The target is a helix-turn-helix protein from an unclassified Candidatus Kentron.

Target sequence: MIPHVLRLTGCPPPKKPLQPARNTHPIVRRIFLEANEMGWTRRRLAYEMNVDTRTIRRWERGEGLMPRIDQVAGILERMGLSLGVEDA

Starting nanobody, numbered sequentially like the target: QVQLQESGGGLVQAGGSLRLSCAASGSISSINARGWYRQAPGKLRELVAAILSLGILIYADSVKGRFTISRDNAKNTVYLQMNSLKAEDTAVYYCNALERENHDPEDYWGQGTQVTVSS

Folding the sequences together gives this model.
């Protein structure tokens, strides 16, 4: 399988994927990872999140404020995903 | 530098249950997210469930209510409890770990475990 082979073989990732910075919050990294898996460009992710591409670039660099919780829930919903909280 | 070892896959009848485990070893202090993906033949890999370091969970809508991700931090292990299994849950399941890094960010993946649900 293409994703499995890429990981196992150490092949480089697809050309120009979204590349979140080292200190990007893990939920933002998960969103970017899912966008990459879906083949979305930065422009497509910006469209789906209803923000401009500068906002996506700032989040990618780990700069500025975190996305709002409604933005996170909204993009996850568009990806067929739901938020939850671990039981204590 | 991080190794992920999956276990718990197998063959099960529809309506049955399985519990997958993913033990992490190595330089695990920098891991801040764990998850499960699956890939069926001819389909794209998809996220099934994820758990973030602060206890935030993500579930695919197709498994919500049937699958539960959990962790045992003392054992550096995450689990996927899969209940009410359906034929469409048949796939290779991969665990994943995201690492917070200062230089070379890397995602880590297990080798996968087959889950087969018979009708």
């Amino acid at each position: 399988m293409i994703p499995h082979v890429l990981r196992l073989t150490g092949c480089p990732p697809p050309k120009k994927p979204l590349q979140p910075a080292r200190n990007t919050h893990p939920i933002v990294r998960r969103i970017f990872l899912e966008a990459n898996e879906m083949g979305w460009t930065r422009r497509r992710l910006a469209y789906e999140m209803n923000v401009d591409t500068r906002t996506i670039r700032r989040w990618e660099r780990g700069e500025g404020l975190m996305p709002r919780i409604d933005q996170v829930a909204g993009i996850l919903e568009r990806m067929g995903l739901s938020l939850g909280v671990e039981d204590a | 530098q991080v190794q992920l070892q999956e276990s718990g896959g197998g063959l099960v009848q529809a309506g049955g249950s399985l519990r997958l485990s993913c033990a992490a070893s190595g330089s695990i202090s920098s891991i801040n997210a764990r998850g499960w993906y699956r890939q069926a033949p001819g389909k794209l890999r998809e996220l099934v469930a994820a758990i973030l370091s602060l206890g935030i969970l993500i579930y695919a809508d197709s498994v919500k209510g049937r699958f539960t991700i959990s962790r045992d931090n003392a054992k550096n292990t995450v689990y996927l409890q899969m209940n009410s299994l359906k034929a469409e849950d048949t796939a290779v399941y991969y665990c994943n770990a995201l690492e917070r890094e200062n230089h070379d960010p890397e995602d880590y993946w297990g080798q996968g475990t087959q889950v087969t649900v018979s009708s």

All structures and outcomes below are computed predictions, and none has been tested experimentally.

## Variant 1: L98I and D107R

In the binder's CDR3, Leu98 rests against target Arg29 and Arg30, and Asp107 forms a salt bridge with Arg29. Replacing both leaves predicted affinity essentially unchanged, so the starting design stays. Ile98 contacts target Leu33, while Arg107 pairs with target Glu37 but lies near the like charge of Arg30. Gains and losses may cancel.

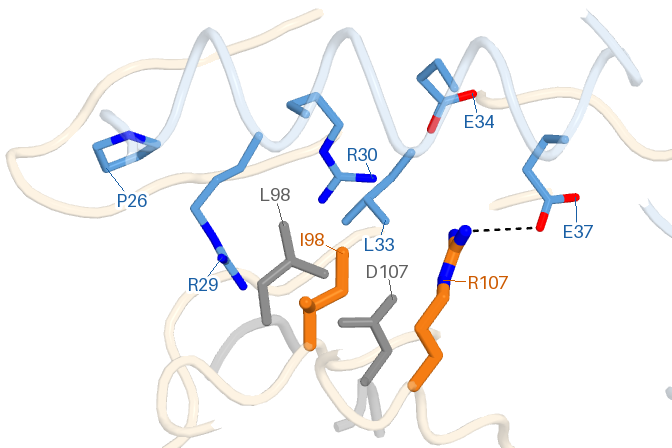
D107R and L98I near target Arg29, Arg30, Leu33 and Glu37, with old side chains gray, new ones orange and target residues blue. Throughout, dashed lines are the polar contacts of just the one model drawn; the text follows the consensus of the predictions, so the two can differ.

## Variant 2: N32D, G55K, I58Y and N96L

Binder Asn32 touches target Pro26, and Gly55 makes a backbone hydrogen bond with target Glu86. Ile58 lies against target Ile27, Arg30 and Leu81, and Asn96 hydrogen-bonds to Arg30. The variant is predicted to bind far worse. No reliable pose emerges, and the four replacements cannot be judged separately.

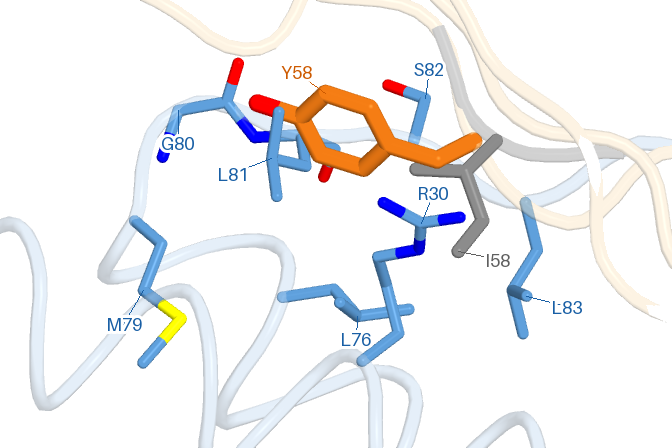
I58Y laid onto the earlier pose, near target Arg30, Leu76, Leu81 and Leu83.

## Variant 3: D107E

This replacement lengthens binder Asp107, the partner of target Arg29, by one methylene group. Predicted affinity is higher, and the variant becomes the best design so far. Glu107 makes no lasting target contact, but binder Pro105 and Glu106 gain contacts with target Arg22 as Asn102 loses one. The benefit may come from CDR3 settling differently.

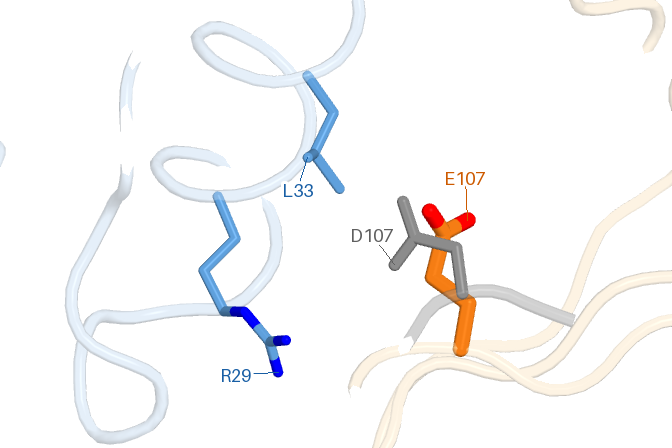
D107E beside target Arg29 and Leu33.

## Variant 4: G55N and P105A

Binder Gly55 and Pro105 make backbone hydrogen bonds to target Glu86 and Arg22, respectively. By the score, this variant is far inferior to the best design so far. Asn55 keeps its bond, but Ala105 merely rests against Arg22, and binder Glu106 loses that contact. Glycine permits unusual backbone angles and proline restricts them, so either replacement could disturb a loop.

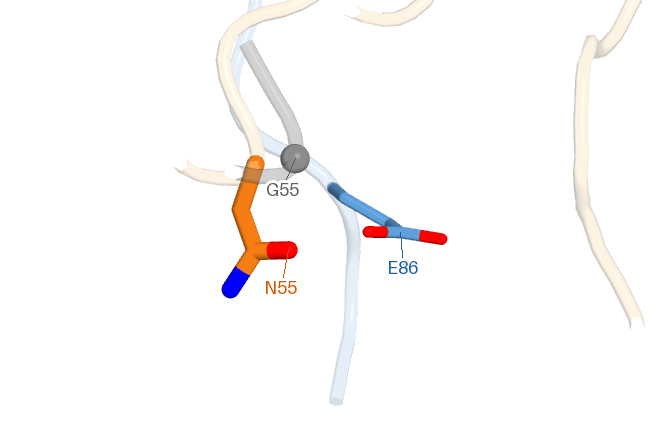
G55N beside target Glu86.

## Variant 5: N96G and P105V

Here the binder loses the Asn96 side chain that bonds to target Arg30, along with Pro105, whose backbone bonds to target Arg22. Predicted affinity falls steeply, and the model cannot place the binder with confidence. A more flexible CDR3 is one possible cause.

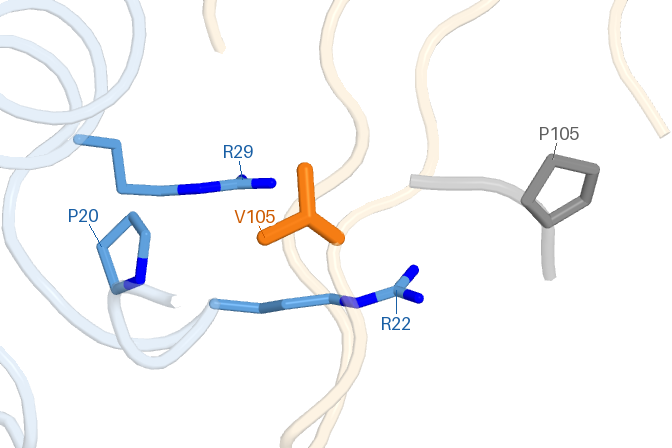
P105V laid onto the earlier pose, near target Pro20, Arg22 and Arg29.

## Variant 6: Y59W and N96V

Binder Tyr59 pairs backbone to backbone with target Ser82, and Asn96 bonds to target Arg30. The variant is predicted to bind much worse and has no dependable pose. Three unfavorable variants now share the loss of Asn96, which suggests that it matters, although it is never replaced alone.

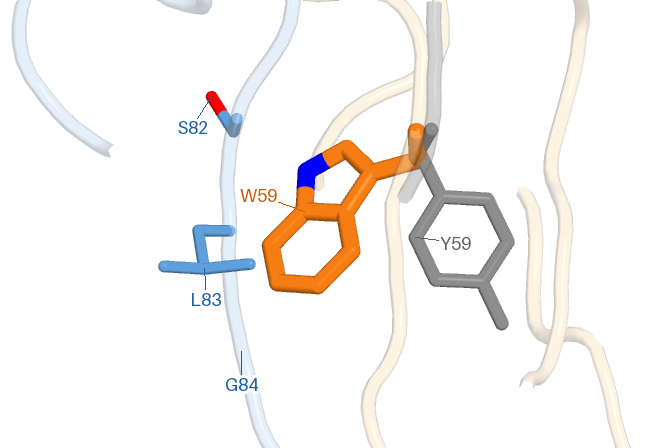
Y59W near target Ser82, Leu83 and Gly84.

## Variant 7: R100Y

Arg100, in CDR3, only grazes target Arg22, Asn23 and Arg29. With tyrosine here, predicted affinity is much lower. The ring lies along target residues Arg22 to Pro26, and Tyr100 bonds to the Asn23 backbone. However, binder Glu99 loses its bond to Arg29 and Glu106 leaves Arg22. In this setting, accommodating the ring seems to cost the loop more than it gains.

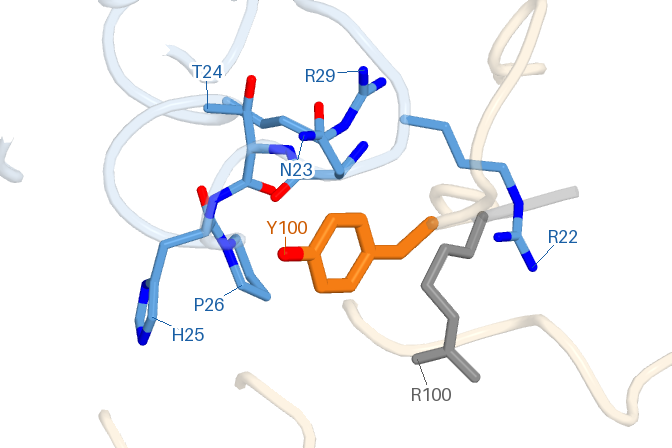
R100Y against target Arg22 to Pro26, with Arg29 nearby.

## Variant 8: G55N, I58L, E101W and N102G

In CDR2, Gly55 bonds to the backbone of target Glu86, and Ile58 contacts target Arg30 and Leu81. In CDR3, the Glu101 backbone bonds to target Arg22, which Asn102 brushes. The combination is far inferior by the score. Without a trustworthy pose, contacts cannot explain why.

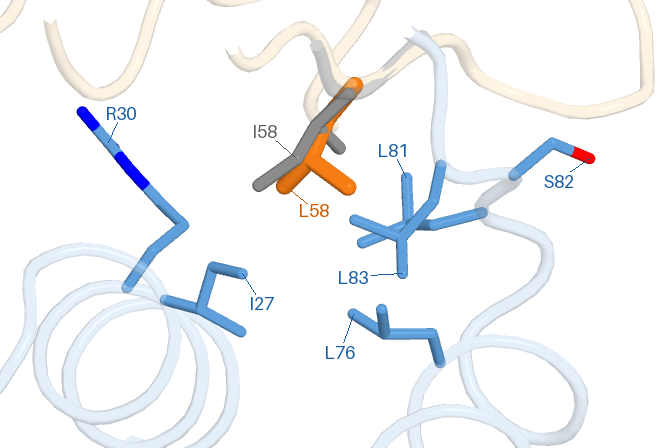
I58L near target Ile27, Arg30, Leu76, Leu81 and Leu83.

## Variant 9: I51L

Binder Ile51, in CDR2, sits against target Glu86. Its isomer leucine is predicted to bind far worse. Leu51 scarcely reaches Glu86, binder Asp61 loses contact with target Leu81, and Glu101 and Pro105 lose their bonds to target Arg22, though Asn102 gains one. Isoleucine's branching near the backbone favors strands and may help position CDR2.

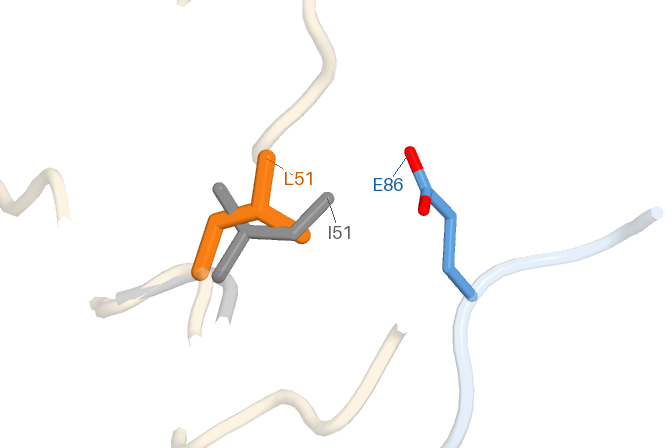
I51L beside target Glu86.

## Variant 10: A33G, G55Y, R100W and E101R

Binder Ala33 lightly touches target Pro26 and Arg30, as Arg100 does target Arg22, Asn23 and Arg29. The backbones of Gly55 and Glu101 bond to target Glu86 and Arg22. Predicted affinity is lower, and the best design so far still carries only D107E. Both backbone bonds survive, and Trp100 covers target Pro20, Arg22 and Arg29. Lost contacts, including binder Ile51 with Glu86 and Asn96 with Arg30, may outweigh that packing.

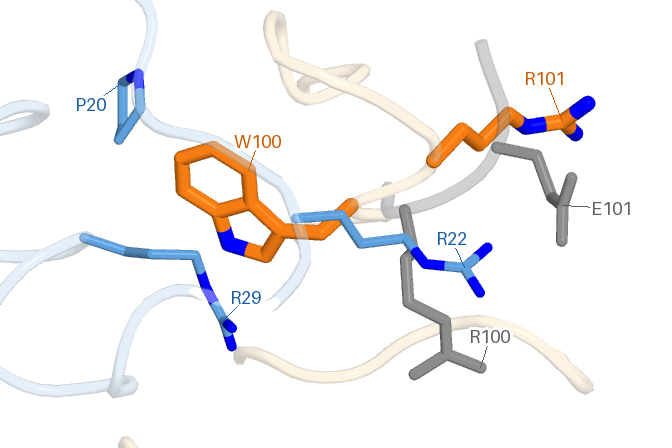
R100W and E101R near target Pro20, Arg22 and Arg29, with the old binder laid onto the new pose.

## Variant 11: I58L and E106Q

Binder Ile58 contacts target Arg30 and Leu81, while Glu106 rests on target Arg22. The variant proves far inferior by the score. Leu58 reaches target Ile27, Arg30, Leu76 and Leu83, but Gln106 loses its contact, and binder Glu101 and Pro105 no longer bond to Arg22. Either the altered shape at position 58 or the lost charge could be responsible.

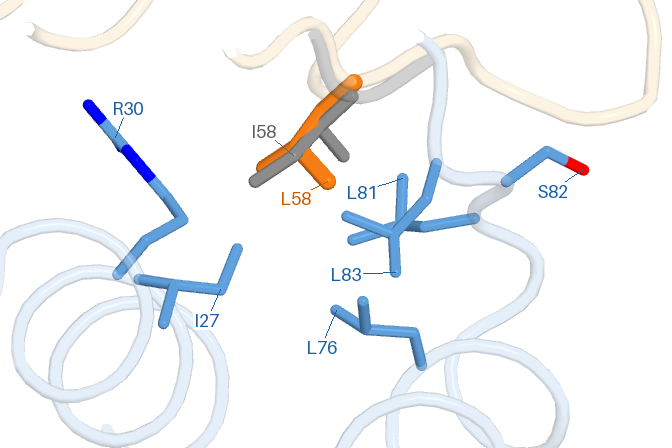
I58L among target Ile27, Arg30, Leu76, Leu81 and Leu83.

## Variant 12: L52D, R100Y, D104I and E107R

Binder Leu52 lies on target Pro26 and Ile27. Arg100 grazes target Arg22, Asn23 and Arg29, the Asp104 backbone bonds to Arg22, and Glu107 has no stable partner. This variant is predicted to bind better, and all four replacements are carried forward.

The pose shifts. Tyr100 now bonds to the backbones of target Pro20 and Ala21 and contacts Arg22 and Arg29. Arg107 touches target Leu33 and forms a salt bridge with Glu37, although it lies near Arg30. Asp52 stays on Pro26, Ile104 brushes target Gln19, and the bond from binder Asn96 to Arg30 proves dispensable in this pose. Since R100Y alone was unfavorable and Arg107 appeared in a neutral variant, the gain probably depends on the combination.

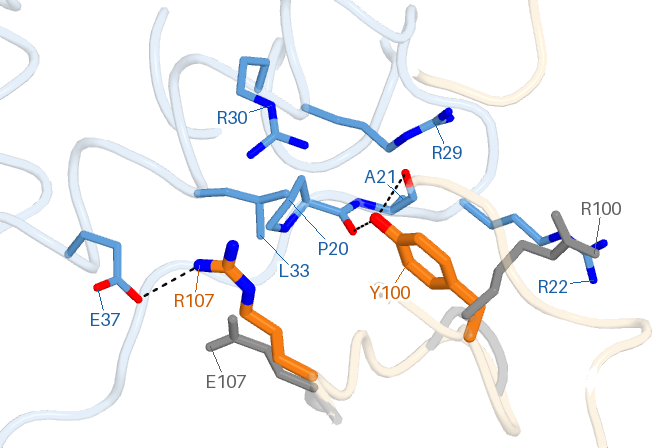
R100Y and E107R near target Pro20 to Arg22, Leu33 and Glu37, with the old binder laid onto the new pose.

## Variant 13: D52N, L57S, I58V and L98N

Binder Asp52 touches target Pro26, and Leu57 runs along target Gly84 to Glu86, bonding to the Gly84 backbone. Ile58 now meets target Leu76, Leu81 and Leu83, and Leu98 meets Leu33. Predicted affinity drops far below that of the best design so far, and the pose is uncertain. Making three hydrophobic side chains smaller or polar plausibly removes needed packing.

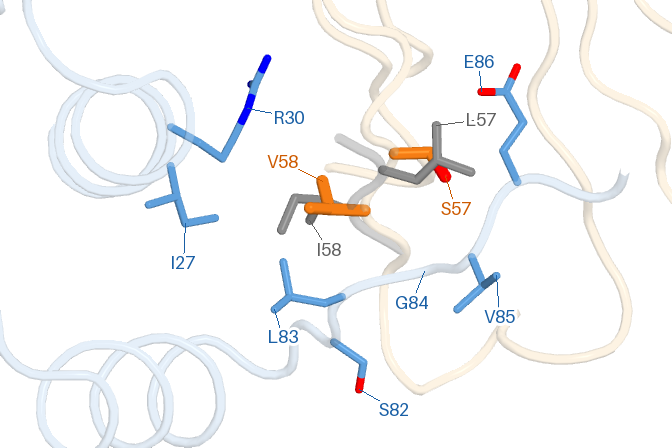
I58V and L57S laid onto the earlier pose, near target Ile27, Arg30 and Ser82 to Glu86.

## Variant 14: D52T, S53R, L57K and I104L

Binder Asp52 and Leu57 contact target Pro26 and Gly84 to Glu86, respectively, while Ser53 and Ile104 just reach target Arg29 and Gln19. The variant is predicted to bind much worse, with no credible pose. Repulsion between Arg53 and target Arg29 may contribute, as may the loss of Leu57.

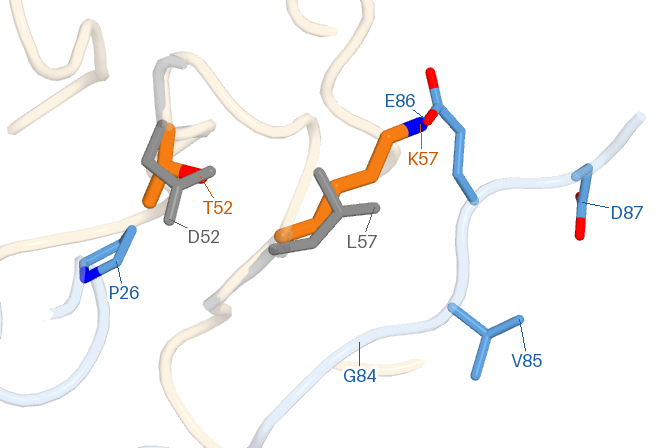
L57K and D52T laid onto the earlier pose, near target Pro26 and Gly84 to Asp87.

## Variant 15: A50Q

The small binder residue Ala50 makes slight contact with target Arg30. Glutamine here is far inferior by the score. Gln50 hydrogen-bonds to Arg30, but the pose shifts, and framework Tyr37 loses its hold on target Glu34 and Glu37. The larger side chain seems to gain its bond by displacing more valuable contacts.

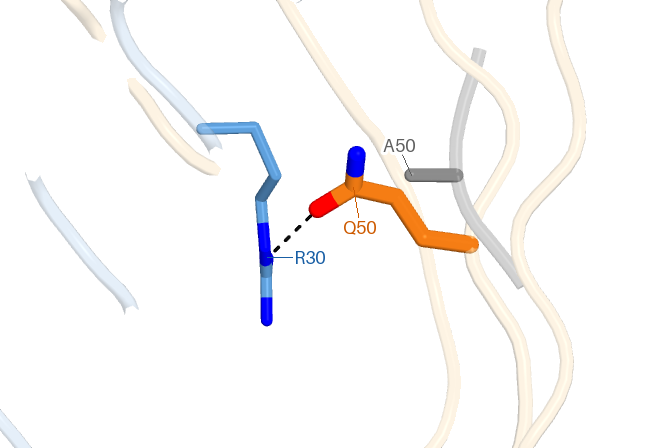
A50Q beside target Arg30.

## Variant 16: N32D and S53E

Asn32 in CDR1 and Ser53 in CDR2 each lie at the edge of contact with target Arg29. With both made acidic, predicted affinity is higher, and the replacements are kept. Asp32 forms a salt bridge with target Arg22 and a backbone hydrogen bond to Arg29, while Glu53 forms a salt bridge with Arg29. Charge complementarity is the likely reason, though neither replacement is tested alone.

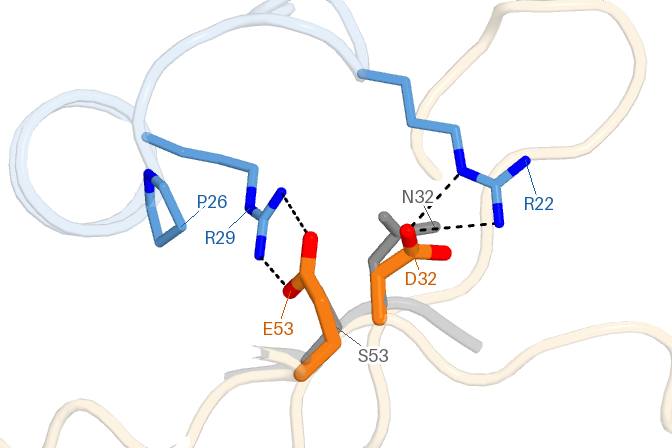
N32D and S53E near target Arg22, Pro26 and Arg29.

## What the target asks of a binder

Variant 16 is the best design overall. It carries N32D, L52D, S53E, R100Y, D104I and D107R, has a confidently modelled interface, and is predicted to bind far better than the starting nanobody.

Final sequence: QVQLQESGGGLVQAGGSLRLSCAASGSISSIDARGWYRQAPGKLRELVAAIDELGILIYADSVKGRFTISRDNAKNTVYLQMNSLKAEDTAVYYCNALEYENHIPERYWGQGTQVTVSS

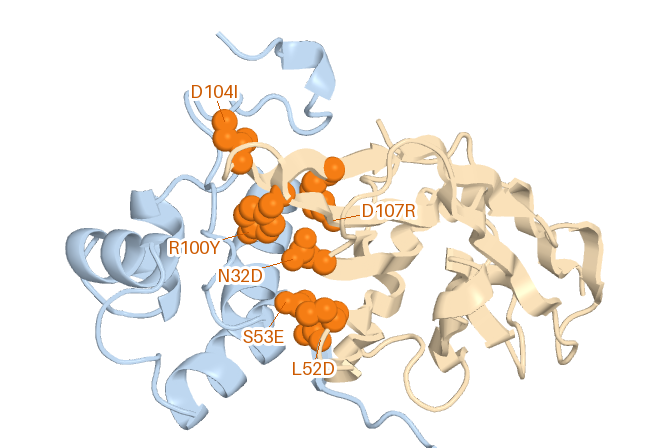
The final complex, with the target pale blue, the binder pale orange and side chains that differ from the start as orange spheres.

The predictions favor a binder that pairs with the target's backbone between Gly80 and Gly84, here through Leu57, Tyr59 and Asp61. They favor keeping hydrophobic side chains at binder positions 57, 58 and 98, with Ile58 against target Leu76, Leu81 and Leu83, and Leu98 against Leu33.

Target Arg22 and Arg29 suit acidic partners at binder positions 32 and 53, while target Glu37 is met by Arg45 and Arg107. Framework Tyr37 bonds to target Arg30 and Glu34. Tyrosine at position 100 fits target Pro20 to Arg22, but is favored only alongside other replacements.

The predictions argue against enlarging Ala50 to glutamine or exchanging Ile51 for leucine. Less certainly, because these positions change only in combination, they discourage replacing Gly55, Leu57, Ile58, Asn96 or Pro105. A new contact appears to help only when the surrounding interface can accommodate it.